Client: The target is a tetratricopeptide repeat-containing protein from Gammaproteobacteria: MIWDKKLNAVVLGLLLLSGCALGPERAAAPDETATATGESEVLLQEAFAEAVVLMENGDTDEARRRFEQMALQHPQRTGPLVNLGVLAFQTGETELAQARFKEVLALNPEHPVALNHLGVIARNAGDFPTAEQRYREALAANPEYLPALLNLAFLLDIYLGEPGQALPLYEQYKALATEPDPKLEDWIFDAKNRI

The starting antibody Fv, numbered sequentially along each chain, is: VH: QVKLVESGGGVVQPGRSLRLSCEASGFTFNDDYMHWVRQAPGKGLEWVAVIGFDGSDKYYADSVKGRFTISRDNSKNTVFMQMDSLRAEDTAVYYCHRLGYEYDELLSYWGQGTLVTVSS VL: DIQMTQSPSTLSASVGDRVTITCRASQFIADNLAWYQQKPGKAPKLLIYKASNLASGVPSRFSGSGSETHFTLTISSLQPDDVATYYCQEYFNDARTFGQGTKVEIK

Consultant: The structures are computed rather than measured, so every effect on binding is a prediction.

Client: Does leucine in place of heavy Asp54, with histidine in place of heavy Arg98 and serine in place of light Asp94, cost us anything in binding?

Consultant: Yes, a great deal is predicted to be lost. In CDR-H2, Asp54 hydrogen-bonds to the backbone of target Ser40. Leucine cannot, and rests against target Glu39 and Leu43 instead. The other two positions hardly reach the target, so the missing bond is a plausible cause. The starting design remains our template.

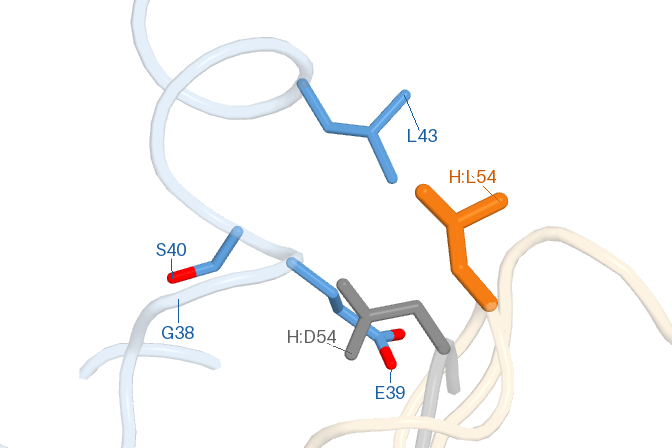
Leucine in place of heavy Asp54 near target Glu39, Ser40 and Leu43, with the old side chain gray, the new orange and the target blue. In every panel, a dashed line is a polar contact in that particular model; only those that persist from model to model count as bonds in the text.

Client: Would leucine in place of light Tyr91, with glutamine in place of both light Asp94 and Ala95, hurt how this binder sticks?

Consultant: No, it should help, according to the prediction. Leu91 gives up most of tyrosine's packing on target Leu72. But where Asp94 only grazed the surface, the longer, neutral Gln94 hydrogen-bonds to the backbone of target Gln73 and lies against Pro75. Gln95 makes no lasting contact, while nearby light Phe92 gains contacts with target Gln76 and Leu107. All three mutations enter the template.

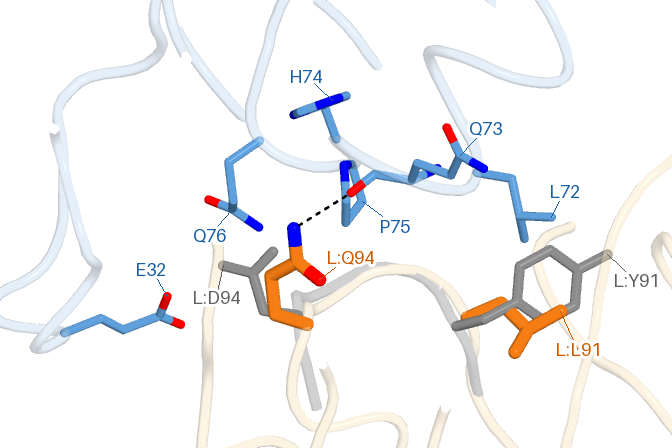
Glutamine in place of light Asp94 and leucine in place of light Tyr91, near target Leu72, Gln73 and Pro75.

Client: Is the candidate with arginine in place of light Phe92 going to bind worse?

Consultant: No, it is predicted to bind better. This CDR-L3 phenylalanine packs against target Glu103 and Leu107, its backbone bonding to Gln76. Arginine instead forms a salt bridge with Glu103, lies against Pro75 and hydrogen-bonds to that proline's backbone. A long, positive side chain apparently suits this acidic spot, and we keep it.

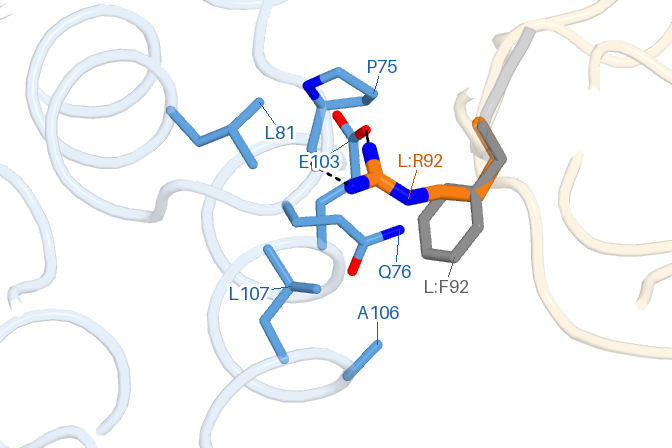
Arginine in place of light Phe92, near target Pro75, Glu103 and Leu107.

Client: Does leucine in place of heavy Tyr33, with threonine in place of heavy Asp57 and phenylalanine in place of light Arg92, cost us binding?

Consultant: Yes, the predicted loss is large, and no reliable bound arrangement emerges. Phenylalanine cannot keep the salt bridge, and leucine lacks the ring Tyr33 sets against target Gln73. Either could matter. The template stays.

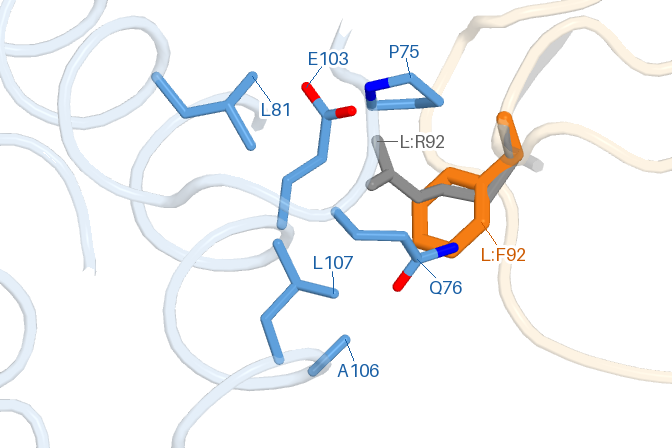
Phenylalanine in place of light Arg92, overlaid on the template's pose near target Pro75 and Glu103.

Client: Would serine in place of heavy Asp31 hurt?

Consultant: No, the prediction shows no real effect. Both residues merely brush target Gln73 from CDR-H1, so the charge seems dispensable. We don't adopt this candidate.

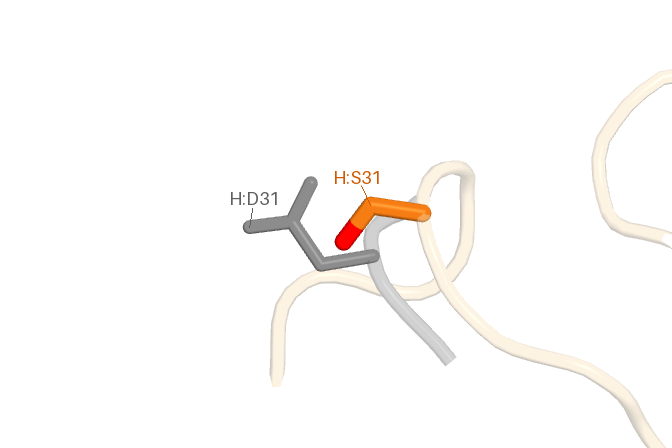
Serine in place of heavy Asp31, with no target residue close enough to draw.

Client: Will threonine in place of heavy Asp54, asparagine in place of heavy Ser56 and aspartate in place of heavy Gly100 make it bind worse?

Consultant: Yes, far worse in the model. Thr54 removes a like-charge pairing with target Glu39, Asn56 loses only faint contacts, and Asp100 gains a hydrogen bond to target Gln69. However, heavy Asp104 loses its salt bridge to target Arg65. Perhaps replacing the flexible glycine disturbs CDR-H3. We discard these mutations.

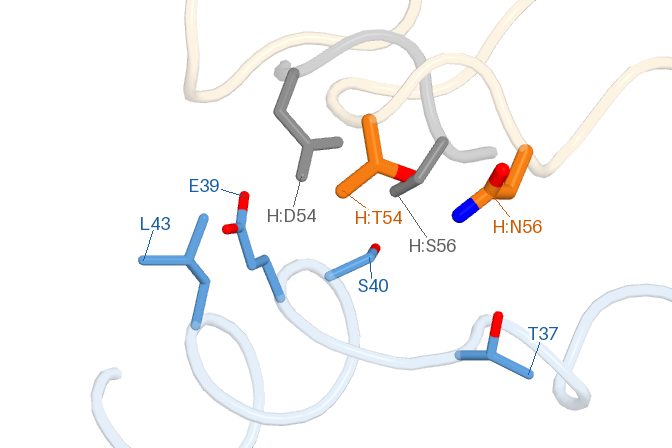
Threonine in place of heavy Asp54 and asparagine in place of heavy Ser56, near target Glu39 and Ser40.

Client: Does tryptophan in place of heavy Tyr33, with serine in place of heavy Asp54 and proline in place of heavy Tyr101, cost anything?

Consultant: Yes, predicted binding drops steeply. In CDR-H3, Tyr101 spans target Glu68, Gln69 and Leu72 and makes a backbone hydrogen bond to Gln69. Proline, with no aromatic ring or backbone NH, keeps only packing on Gln69. Trp33 still contacts target Gln73 and His74, while Ser54 makes little contact. The salt bridges to target Arg65 and Glu103 also break, so we retain the template.

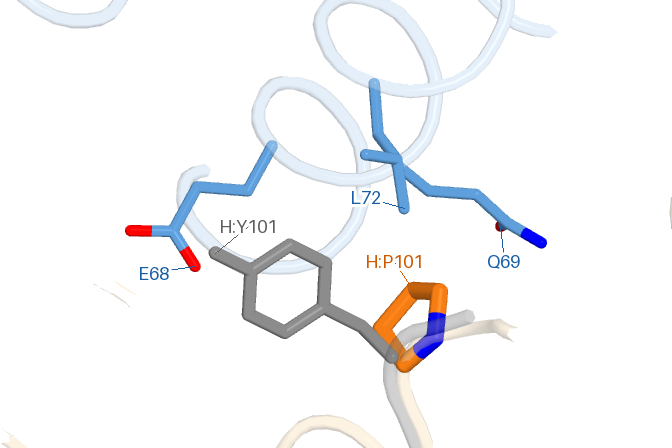
Proline in place of heavy Tyr101, beside target Glu68, Gln69 and Leu72.

Client: Would tyrosine in place of heavy Phe53, methionine in place of heavy Tyr101 and lysine in place of light Arg92 hurt?

Consultant: Yes, they're predicted to hurt badly. Tyr53 adds a hydrogen bond to target His74, but Met101 loses the packing on target Leu72. Lys92 keeps the bond to target Pro75's backbone yet misses the Glu103 salt bridge, suggesting that charge alone cannot replace arginine's reach. None is kept.

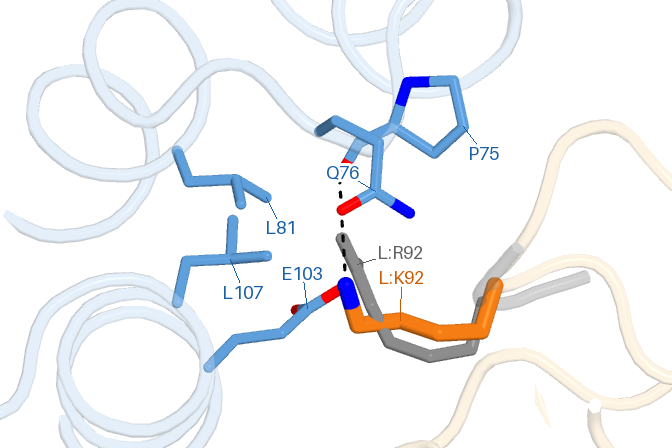
Lysine in place of light Arg92, near target Pro75 and Glu103.

Client: Is the candidate with glutamine in place of heavy Tyr33, glutamate in place of light Asp31 and isoleucine in place of light Arg92 going to bind worse?

Consultant: Yes, much worse by prediction, with no convincing placement on the target. Glutamate preserves the charge that pairs with target Arg100, so the lost ring and arginine are likelier causes. The template stands.

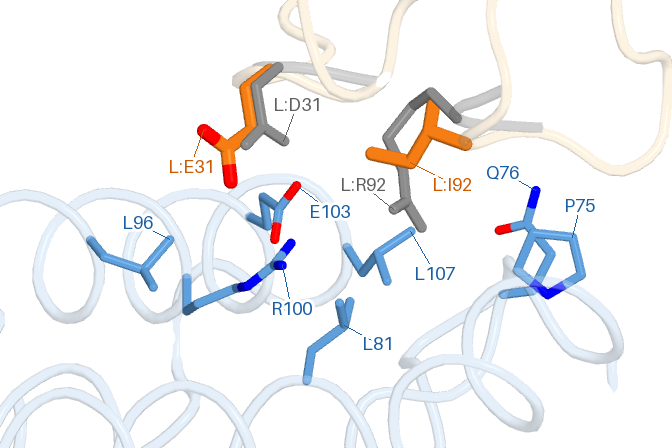
Isoleucine in place of light Arg92 and glutamate in place of light Asp31, near target Arg100 and Glu103.

Client: Does serine in place of heavy Asp31, with phenylalanine in place of heavy Tyr33 and leucine in place of heavy Phe53, cost us binding?

Consultant: No, it gains predicted binding. Ser31 now makes a backbone hydrogen bond to target Gln73. Phe33 keeps a ring against Gln73 but drops the bond to His74, and Leu53 gives up packing on target Leu43. These contacts don't fully explain the gain, and serine alone was neutral. This combination becomes the template.

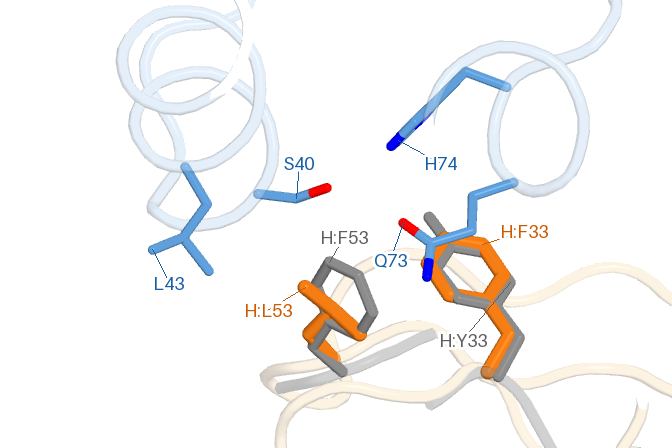
Phenylalanine in place of heavy Tyr33 and leucine in place of heavy Phe53, near target Leu43, Gln73 and His74.

Client: Would tyrosine in place of both heavy Asp54 and light Asp31, with serine in place of heavy Asp57, hurt?

Consultant: Yes, severely in the prediction, which finds no dependable pose. Heavy Asp57 hydrogen-bonds to target Ser40, and light Asp31 pairs with target Arg100. Both anchors are replaced, and two bulky rings may crowd the interface. We leave these out.

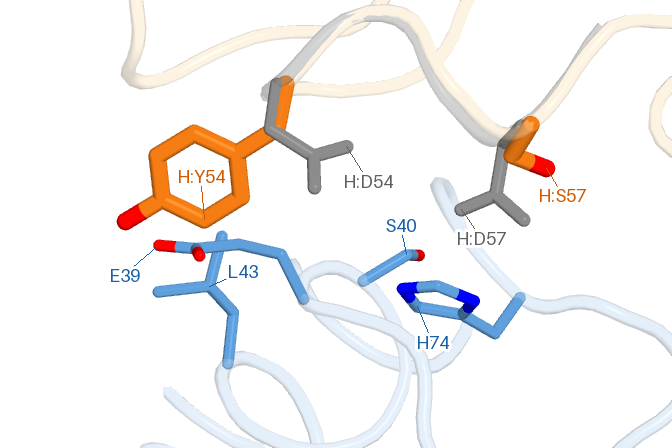
Tyrosine in place of heavy Asp54 and serine in place of heavy Asp57, overlaid on the template's pose near target Glu39 and Ser40.

Client: Will asparagine in place of both heavy Asp104 and light Gln94, with tryptophan in place of light Phe28, make it bind worse?

Consultant: Yes, it is modelled as worse. Neutral Asn104 loses the salt bridges to target Arg64 and Arg65, and the shorter Asn94 misses the backbone of target Gln73. Trp28 covers target Lys102, Glu103 and Ala106 as phenylalanine did, though light Glu68 loses its bridge to Lys102. New hydrogen bonds elsewhere apparently don't compensate, so the template holds.

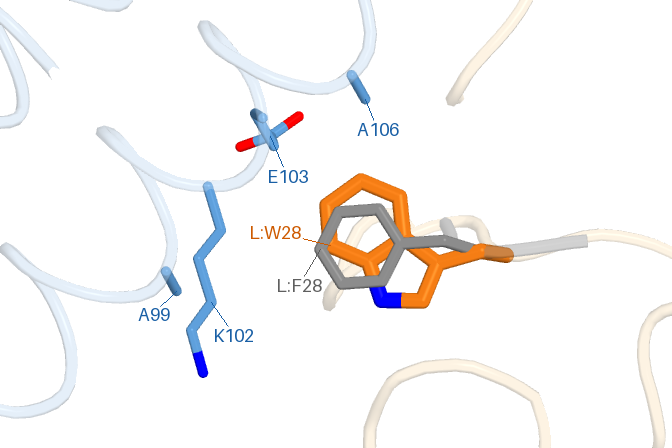
Tryptophan in place of light Phe28, beside target Lys102, Glu103 and Ala106.

Client: Does glutamate in place of light Lys50, with tyrosine in place of light Arg92 and methionine in place of light Gln94, cost us anything?

Consultant: Yes, the computed loss is large, and the pose becomes uncertain. Lys50 pairs with target Glu68, which glutamate would probably repel. Tyrosine cannot bridge to target Glu103, and methionine lacks glutamine's hydrogen-bonding amide. We keep the template.

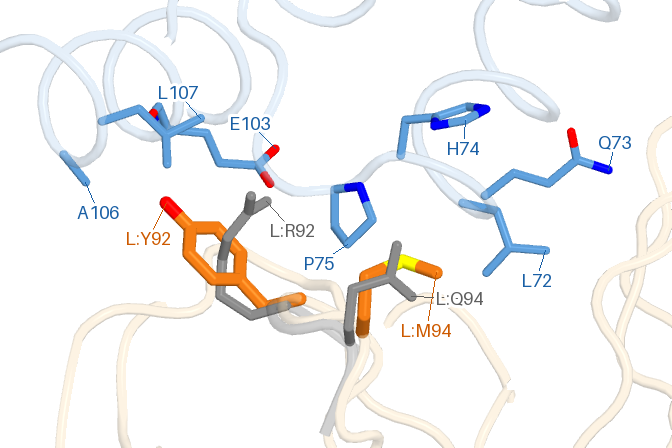
Tyrosine in place of light Arg92 and methionine in place of light Gln94, overlaid on the template's pose near target Gln73, Pro75 and Glu103.

Client: Would tyrosine in place of heavy Asp32, isoleucine in place of heavy Asp104 and methionine in place of light Phe28 hurt?

Consultant: Yes, they're expected to hurt greatly, leaving no trustworthy complex. Asp32 had little contact to lose, but isoleucine offers the two target arginines no countercharge, and methionine removes a well-packed ring. These are dropped.

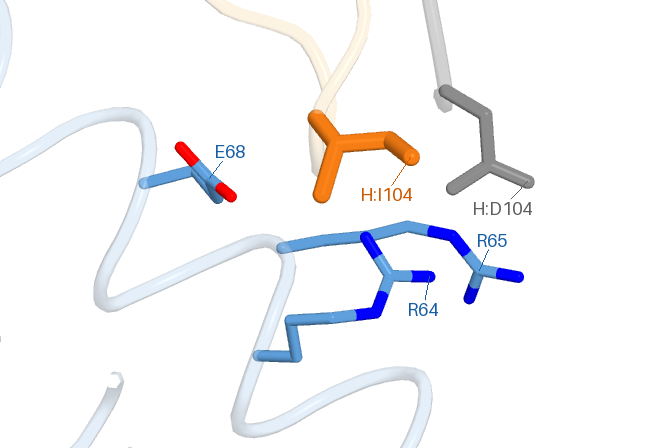
Isoleucine in place of heavy Asp104, overlaid on the template's pose near target Arg64 and Arg65.

Client: Is the candidate with threonine in place of heavy Asp57, isoleucine in place of light Asp31 and phenylalanine in place of light Arg92 going to bind worse?

Consultant: Yes, the prediction is far worse and settles on no clear pose. Hydrophobic side chains replace the partners of target Arg100 and Glu103, probably the main damage, though the bond to target Ser40 is also at risk. The template is unchanged.

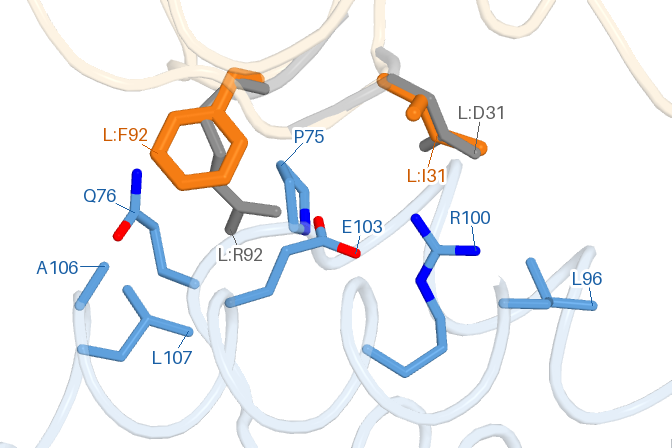
Phenylalanine in place of light Arg92 and isoleucine in place of light Asp31, overlaid on the template's pose near target Arg100 and Glu103.

Client: Which design comes out best?

Consultant: The one with heavy Ser31, Phe33 and Leu53 and light Leu91, Arg92, Gln94 and Gln95. It has a confidently modelled interface and is predicted to bind far better than the start: VH: QVKLVESGGGVVQPGRSLRLSCEASGFTFNSDFMHWVRQAPGKGLEWVAVIGLDGSDKYYADSVKGRFTISRDNSKNTVFMQMDSLRAEDTAVYYCHRLGYEYDELLSYWGQGTLVTVSS VL: DIQMTQSPSTLSASVGDRVTITCRASQFIADNLAWYQQKPGKAPKLLIYKASNLASGVPSRFSGSGSETHFTLTISSLQPDDVATYYCQELRNQQRTFGQGTKVEIK

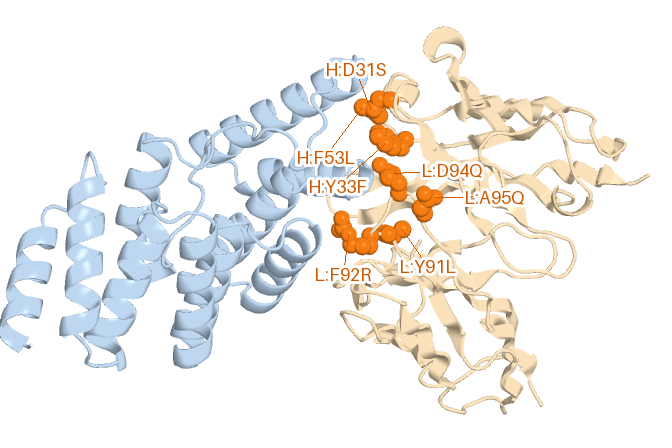
The final complex, with the target pale blue, the binder pale orange and the mutated side chains as orange spheres.

Client: What does this target want from a binder?

Consultant: The predictions favor matched charges: light Arg92 for target Glu103, heavy Asp104 for target Arg64 and Arg65, light Asp31 for target Arg100, and light Lys50 for target Glu68. They also favor hydrogen bonds to the target backbone from Leu72 to Pro75, supplied by light Arg92, Gln94 and Arg96, and one from heavy Asp57 to target Ser40. Aromatic rings at heavy 33 and 101 and light 28 provide packing.

Only Arg92's benefit is isolated; the rest is inferred from contacts and grouped mutations. On that evidence, avoid removing those charges, shortening light Gln94, stripping the rings, or replacing heavy Asp54, which no improved candidate altered.